How does a small protein hold on to a surface crowded with carboxylates? The site in question, on a GCN5-related N-acetyltransferase from Staphylococcaceae, mixed glutamates and aspartates with a scattering of nonpolar side chains. Acidic groups are well served by water, so any partner that covers them must offer something in return. Let me take you through a ranked series of mutants of an 81-residue, three-helix minibinder. Every structure and outcome here reflects a prediction model's view of the interface, with nothing measured in a lab.

The target sequence: MFEIVRNEKMMNDALDIRKEVFVEEQGVPIDNEIDEFETIATHIIGYDQHGTPFATARFRNVDNVAKIERVAILKQYRKHGYGKQLMQAIEHATVDEGYDTVKLNAQCHAQAFYESIGYLSYGSVFLEEGIEHIAMKKSIK

The starting binder: SAEDERTYEIALQRRRISLRLFFGGKIPSNAERIRFYAKRRERLAEDRAHSRAVGNRQRLAMRRETIAIAVFDDLIELYAQ

The predicted pose of the binder on its target:
Amino acid sequence: MFEIVRNEKMMNDALDIRKEVFVEEQGVPIDNEIDEFETIATHIIGYDQHGTPFATARFRNVDNVAKIERVAILKQYRKHGYGKQLMQAIEHATVDEGYDTVKLNAQCHAQAFYESIGYLSYGSVFLEEGIEHIAMKKSIK
Amino acid sequence: SAEDERTYEIALQRRRISLRLFFGGKIPSNAERIRFYAKRRERLAEDRAHSRAVGNRQRLAMRRETIAIAVFDDLIELYAQ
Repeated sequence: MFEIVRNEKMMNDALDIRKEVFVEEQGVPIDNEIDEFETIATHIIGYDQHGTPFATARFRNVDNVAKIERVAILKQYRKHGYGKQLMQAIEHATVDEGYDTVKLNAQCHAQAFYESIGYLSYGSVFLEEGIEHIAMKKSIK
Repeated sequence: SAEDERTYEIALQRRRISLRLFFGGKIPSNAERIRFYAKRRERLAEDRAHSRAVGNRQRLAMRRETIAIAVFDDLIELYAQ
């Protein structure tokens, strides 16, 4: 049910989810949400069994590490185990592209979730868009 | 090359989609389009300037950035008329 974005419809679906979650729900300015990396990143989109788009994430290369960003699930699909499934799908995609390590900047309220799927924090808490974050990484060889 | 042309087409498509979402269905002026593309072009160029090619994966990533920058440059030129 999770797929690599390969066409215009899927890209629109992914960006619509991000607008709803980050811009409308979290208040991230659109100027910061839509950034310079959209064209070079690998994007993942999740569709439910009715074909409704509900989840997305992306990754890009940062110094030979896959940086996972923009992890988003629509509010009504949360607390159903989809977060773990989304992360499994994007990690699988990074393995297919030959990465050994993934990293992400977790919102601090989500740190325990990422720890539960094998991420470890590295570094200090920092603010981004007024939200506390911590850098985390995982070996995925 | 055919791979470069495919990469260019994807980048162009994603820039159009990103612009549409950014302006929320409002039709931007040429100046607004140029500002949107130029800001992101400069950020991407800074990212590429900090990258150094080490291995095939990094080289591919830098190539994708080079093509994406060229798309921004072409769009800026298009709307500067």

Each mutant was built on, and compared with, the best design so far, which I call the reference.

## Mutant 1

Engineered into the starting reference, Q13R+V54L loosened predicted binding. Binder Arg13, in helix 1, lay against target Glu8 as glutamine had, without forming a salt bridge. In helix 2, Leu54 lost valine's backbone hydrogen bond to target Asn64, and binder Gln58 lost its bond to target Asn61. Those losses may explain the decline, and neither substitution was kept.

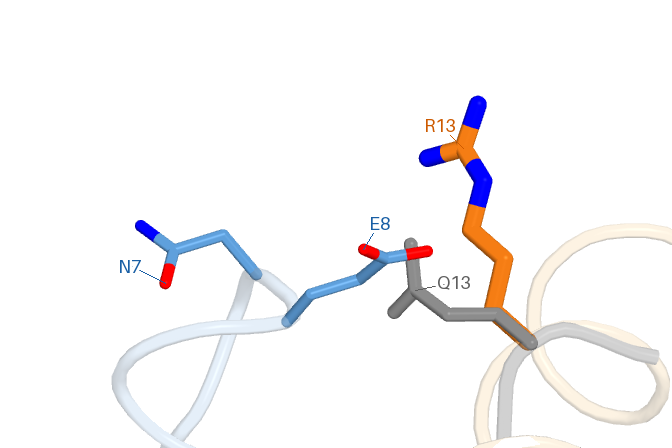
Q13R beside target Asn7 and Glu8, with the old side chain gray, the new one orange and target residues blue. Dashes in these pictures mark polar contacts in a single prediction; a bond that most other predictions lack is treated as absent in the text.

## Mutant 2

The way I read the prediction, R14K+R40M was a large loss for binding. Binder Arg14, in helix 1, had hydrogen-bonded to the target backbone at Glu38 and Ala41, while lysine reached only Ala41. In helix 2, Met40 gave up arginine's salt bridge to target Asp31 and its bonds to the backbone of Asp31 and Ile34. Either missing guanidinium could have been responsible.

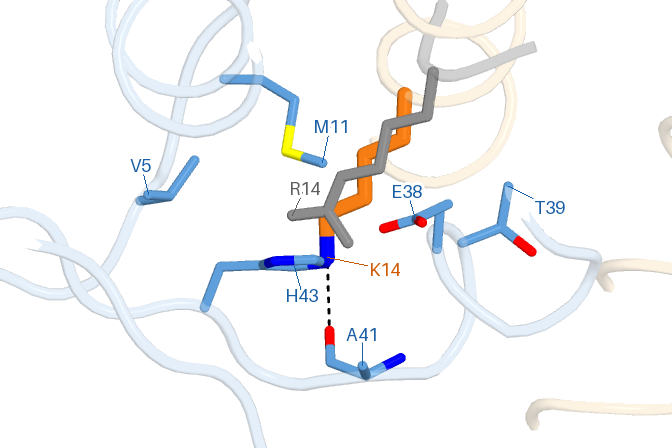
R14K among target Met11, Glu38, Thr39 and Ala41.

## Mutant 3

The F36Y+R57L substitutions compromised predicted affinity. Binder Phe36, in helix 2, had rested on target Ile34, but tyrosine found no lasting partner. In the binder's loop, Leu57 traded arginine's contacts with target Gly98 and Tyr99 for a backbone hydrogen bond to Asn64. Neighbouring loop residues gained bonds too, apparently without repaying the losses.

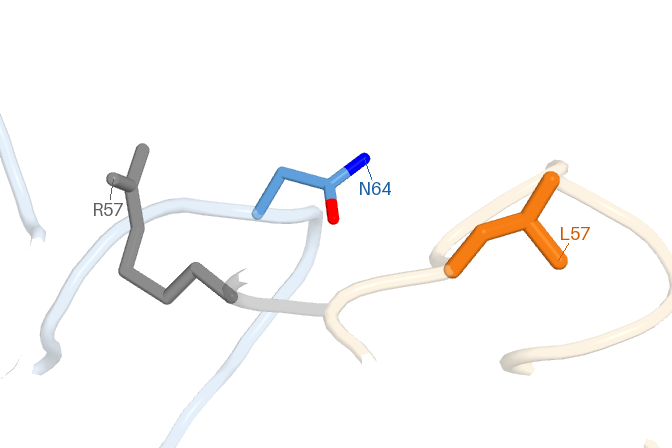
R57L near target Asn64, with the old binder laid onto the new pose.

## Mutant 4

Of the reference and the Q13N+R14M mutant, the better predicted binder was the reference, by far. The shorter binder Asn13 fell out of contact with target Glu8. Met14 still lay against target Met11 and Thr39, but its side chain could donate no hydrogen bonds, suggesting that packing alone was insufficient there.

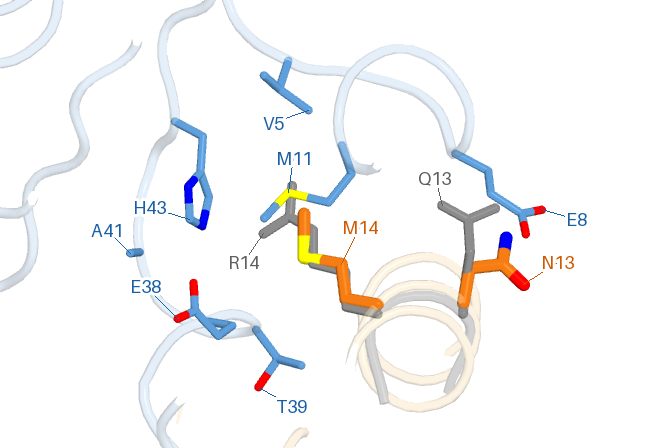
Q13N+R14M with target Glu8, Met11, Glu38, Thr39 and Ala41.

## Mutant 5

My guess, following the model, is that R14Q+A61N greatly weakened binding. Glutamine removed the charge at binder position 14, and asparagine enlarged a helix 3 alanine that had touched target Asn61. The model could not place this mutant reliably, so I have no new contacts to explain it with.

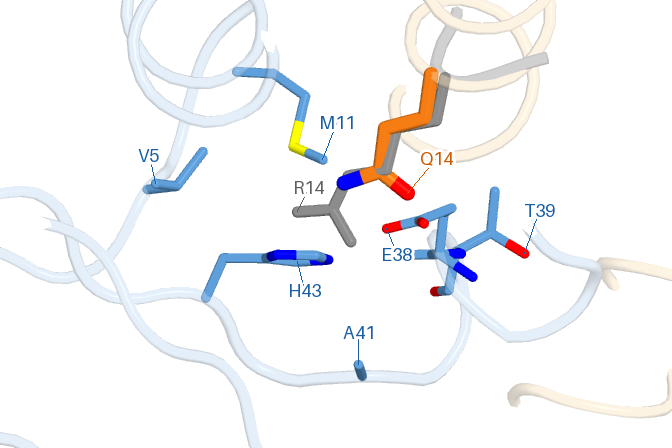
The R14Q site with target Met11, Glu38, Thr39 and Ala41.

## Mutant 6

The R14F+K39E mutant's modelled engagement with the target faded sharply. Binder Phe14 covered target Met11, Glu38 and Thr39 without arginine's hydrogen bonds. In helix 2, Lys39 had paired with target Asp31, and glutamate put like charges together instead. Both changes plausibly hurt, and the starting design remained the reference.

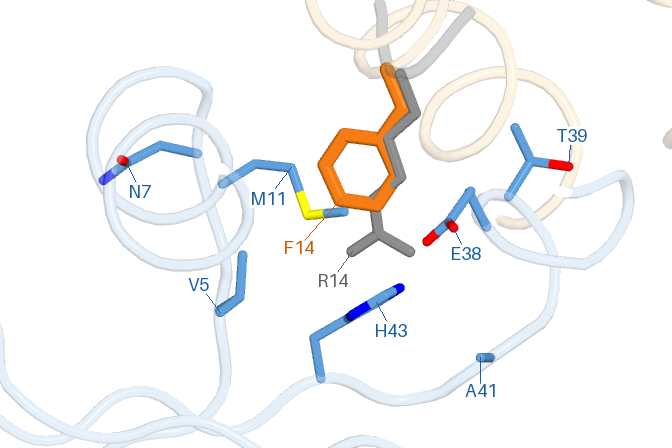
R14F against target Met11, Glu38 and Thr39.

## Mutant 7

Engineered into the reference, D47H+N56S tightened predicted binding, and both substitutions were carried forward. Binder His47, in helix 2, met target Phe37 as aspartate had, while loop position 56 had no stable partner before or after. The contacts did not explain the gain. Perhaps a ring suited Phe37 better, or shedding a carboxylate eased repulsion from this acidic surface.

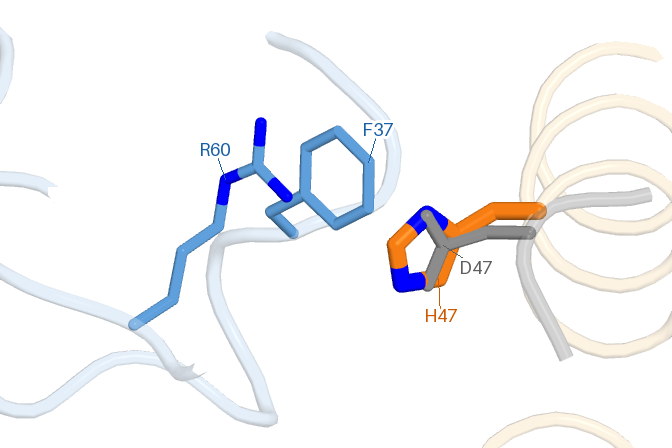
D47H beside target Phe37 and Arg60.

## Mutant 8

As I see it, Q13K+R20H was a non-event for predicted binding. In binder helix 1, Lys13 stayed against target Glu8, while His20 lost arginine's salt bridge to it. That bridge may have been dispensable, or offset by a new hydrogen bond from binder Arg43 to target Asn32. The reference stayed as it was.

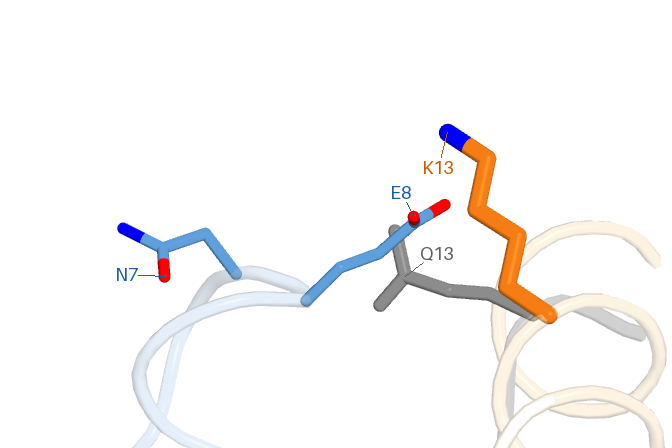
Q13K next to target Asn7 and Glu8.

## Mutant 9

The S51Q+E65L substitutions boosted predicted affinity, giving a new reference. Binder Ser51, in helix 2, had made no lasting contact, whereas the longer glutamine reached target Val62 and hydrogen-bonded to the backbone and side chain of Asp63. In helix 3, Leu65 gave target Ile40 a nonpolar neighbour in place of a charged one. Either could have supplied the gain.

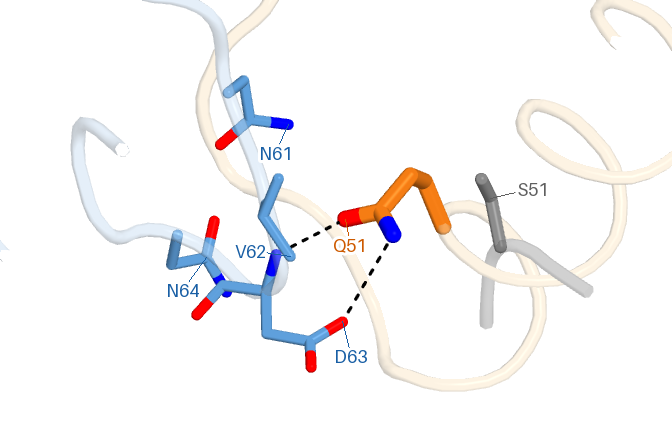
S51Q alongside target Asn61, Val62, Asp63 and Asn64.

## Mutant 10

Between the reference and I17R+R57P, the model strongly preferred the reference as a binder. Binder Ile17, in helix 1, had nestled among target Glu8, Met11, Asn12 and Leu15. Arginine gained a salt bridge to target Asp16 but left Glu8 and Met11. In the loop, Pro57 lost the backbone hydrogen bond to target Asn64, although its neighbours formed such bonds instead.

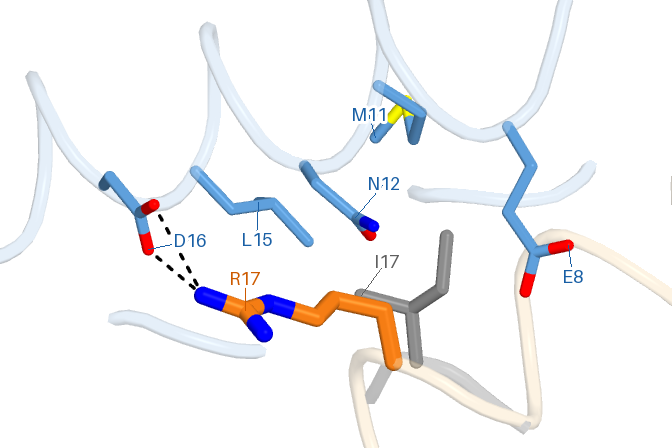
I17R among target Glu8, Met11, Asn12, Leu15 and Asp16.

## Mutant 11

My guess from the prediction is that A11H+H47Y weakened binding. Binder His11, in helix 1, added a bond to the backbone of target Thr39 and touched Ile40, while Tyr47 kept histidine's contacts. Elsewhere, binder Gln51 left target Val62, and binder Arg64 and Leu65 left target Ile40. The added bulk may have displaced them.

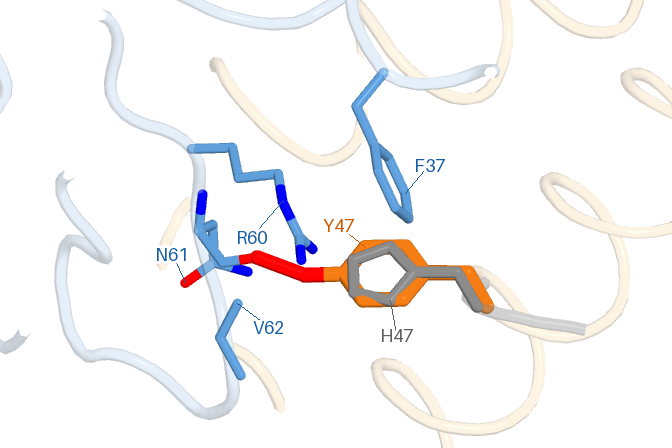
H47Y near target Phe37, Arg60, Asn61 and Val62.

## Mutant 12

With I17R+L44I, computed engagement with the target fell steeply. Binder Ile44, in helix 2, retained leucine's contacts with target Glu36 and Phe37. Arg17 again paired with target Asp16, this time abandoning Glu8, Met11 and Leu15. I suspect that the salt bridge was poor payment for that packing.

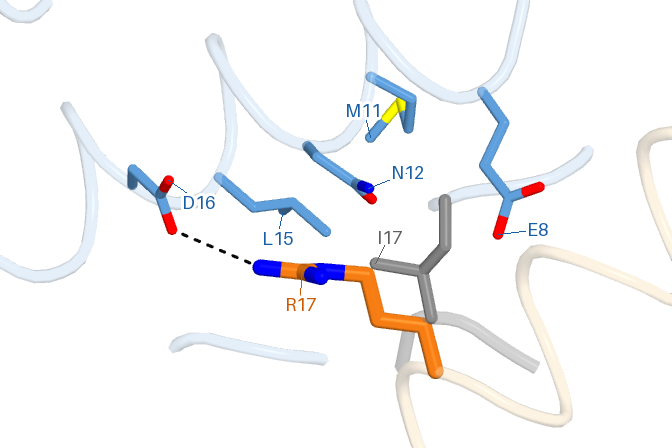
I17R with target Met11, Asn12, Leu15 and Asp16.

## Mutant 13

Introduced into the reference, F22N+Q51N loosened modelled binding. In binder helix 1, Asn22 only grazed target Asp31, where phenylalanine had rested. Asn51 kept glutamine's amide but lost its hold on target Val62 and Asp63, probably because it was a methylene too short.

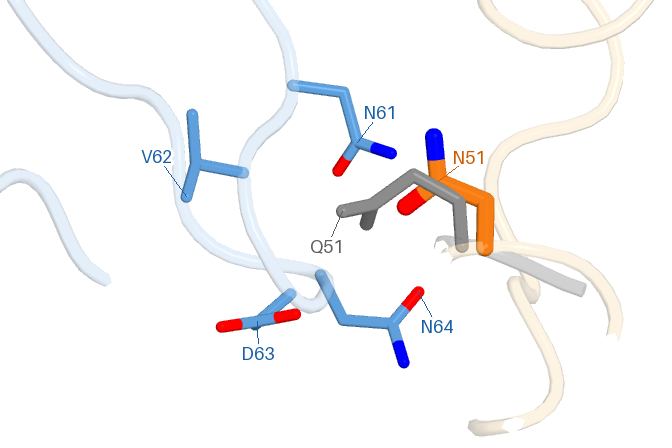
Q51N facing target Asn61, Val62 and Asp63.

## Mutant 14

To my eye, R16Y+Q51K was a large loss for predicted binding. In binder helix 1, Tyr16 forfeited arginine's salt bridge with target Glu8. Lys51 left target Val62 and Asp63 to hydrogen-bond with Asn61, so a positive charge placed near an aspartate did not guarantee an ion pair.

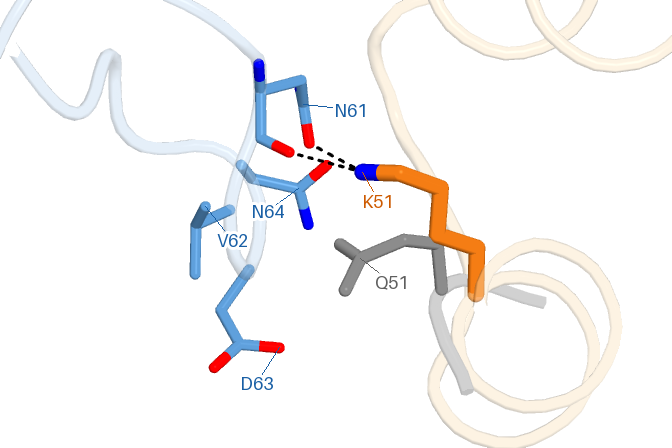
Q51K beside target Asn61, Val62 and Asp63.

## Mutant 15

The I17L+L44F substitutions severely compromised predicted affinity. Leucine moved the branch point of the binder side chain that had faced target Met11, and phenylalanine enlarged the one against target Glu36 and Phe37. Poor fit is a possible cause, but no trustworthy complex emerged to show it.

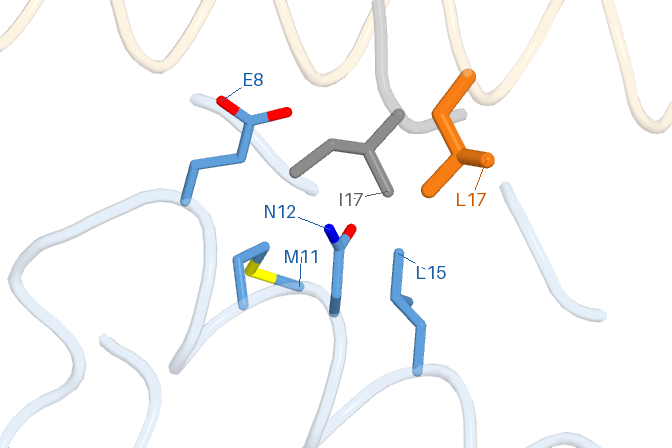
The I17L site with target Glu8, Met11, Asn12 and Leu15.

## Mutant 16

Of the reference and H47M+A68L, the reference was expected to bind far better. Binder His47 had touched target Phe37 and bonded to the backbone of target Asn61, while Ala68, in helix 3, had just brushed target Thr39 and Ile40. The mutant's placement was uncertain, so blaming lost bonding or crowding would be conjecture.

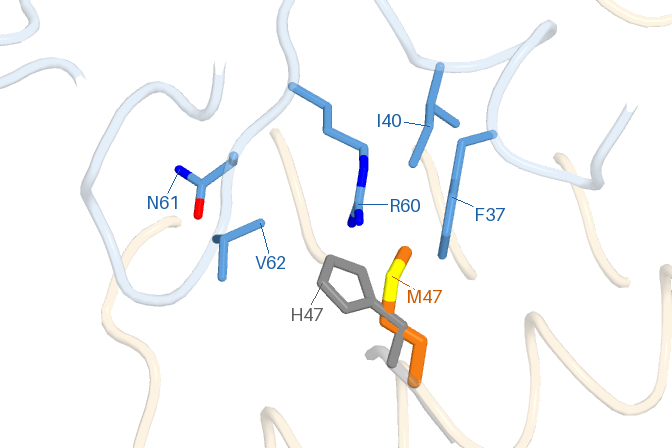
The H47M site with target Phe37, Ile40 and Asn61.

## Mutant 17

Going by the model, my guess is that Q13N+I17R greatly weakened binding. Binder Gln13 had little contact to lose in this reference. Arg17 once more exchanged target Glu8 and Met11 for Asp16, and binder Arg20 again lost its bond to target Asn12. The repetition pointed toward I17R, although it was never tested alone.

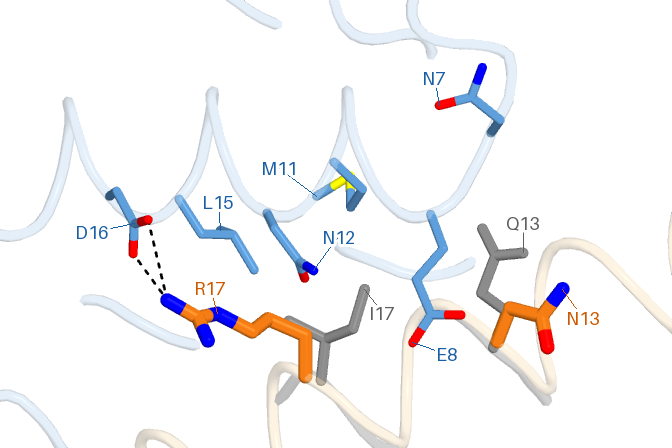
Q13N+I17R among target Glu8, Met11, Asn12 and Asp16.

## Mutant 18

The Q51Y+A61N mutant's predicted engagement faded sharply. Binder Tyr51 bonded to target Asn61 and the backbone of Asp63, but lacked glutamine's contact with Val62 and its bond to the Asp63 side chain. The binder's new Asn61 still touched the target's Asn61, to which binder His47 and Ser56 lost their hydrogen bonds. Larger side chains may have disturbed this network.

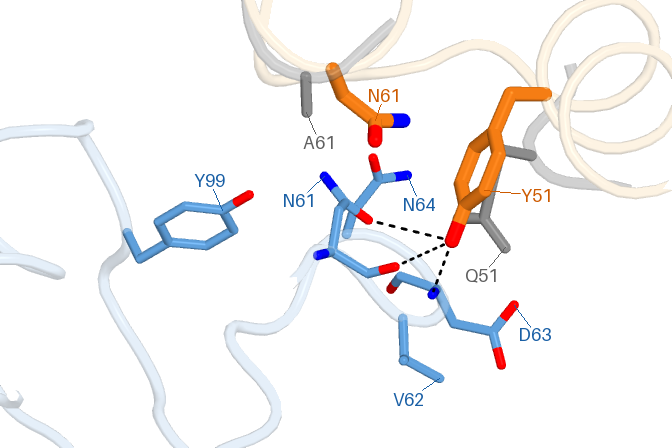
Q51Y+A61N around target Asn61, Val62, Asp63 and Tyr99.

## Mutant 19

Engineered into the reference, R15A+F22V tightened predicted binding, and both helix 1 substitutions were kept. Binder position 15 only skimmed target Thr39 either way. Val22 retained contact with target Asp31 and added Ile34, while binder Arg40 gained a salt bridge to Asp31. The compact valine may have seated this region better, though binder Arg16 and Ile17 lost some contacts.

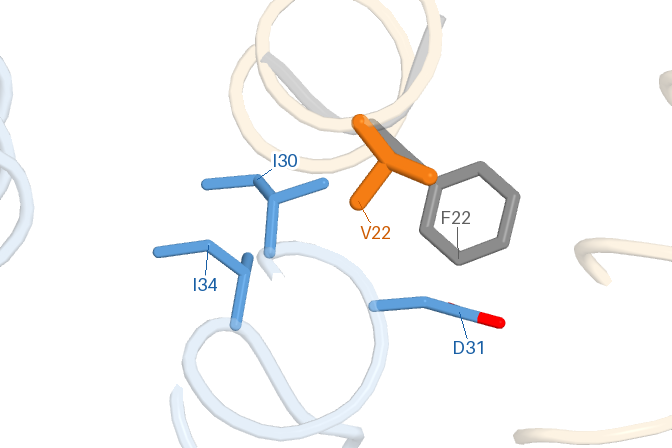
F22V against target Ile30, Asp31 and Ile34.

That mutant, carrying R15A+F22V+D47H+S51Q+N56S+E65L, was the best overall. It was predicted to bind far better than the start, with a confidently modelled interface.

Its sequence: SAEDERTYEIALQRARISLRLVFGGKIPSNAERIRFYAKRRERLAEHRAHQRAVGSRQRLAMRRLTIAIAVFDDLIELYAQ

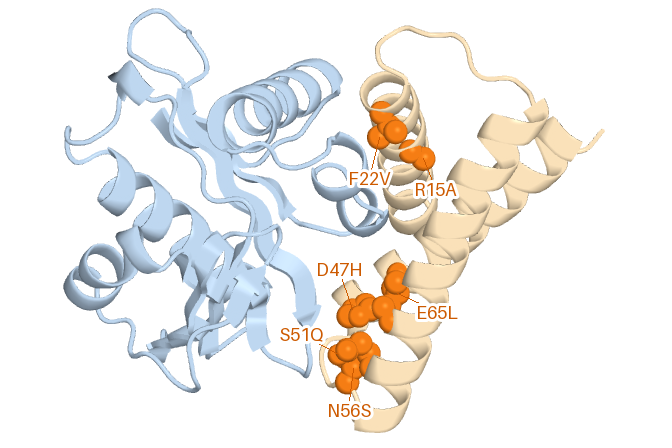
The final complex, with the target pale blue, the binder pale orange and side chains that differ from the start as orange spheres.

So what did this target want? Substitutions always came in pairs, so my reading of individual positions is an inference. In binder helix 1, the predictions favored Arg14, which combined packing with hydrogen bonds to the target backbone at Glu38 and Ala41, and Ile17, fitted against target Glu8 and Met11. Every mutant that replaced either fared far worse. At binder position 22, they favored a compact nonpolar side chain beside target Ile34.

In helix 2, the favored design kept Lys39, Arg40 and Arg43 opposite target Asp31 and Glu36, and set Leu44 and His47 against target Phe37. Binder position 51 seemed to need glutamine's reach and amide to engage target Val62 and Asp63. In helix 3, the predictions leaned toward small residues at 61 and 68, and leucine over glutamate at 65.

They argued against an acid facing target Asp31, extra bulk near target Asn61, and giving up fitted nonpolar packing for a new salt bridge. Even on this acidic surface, the predictions favored positive charge only where the side chain also fitted.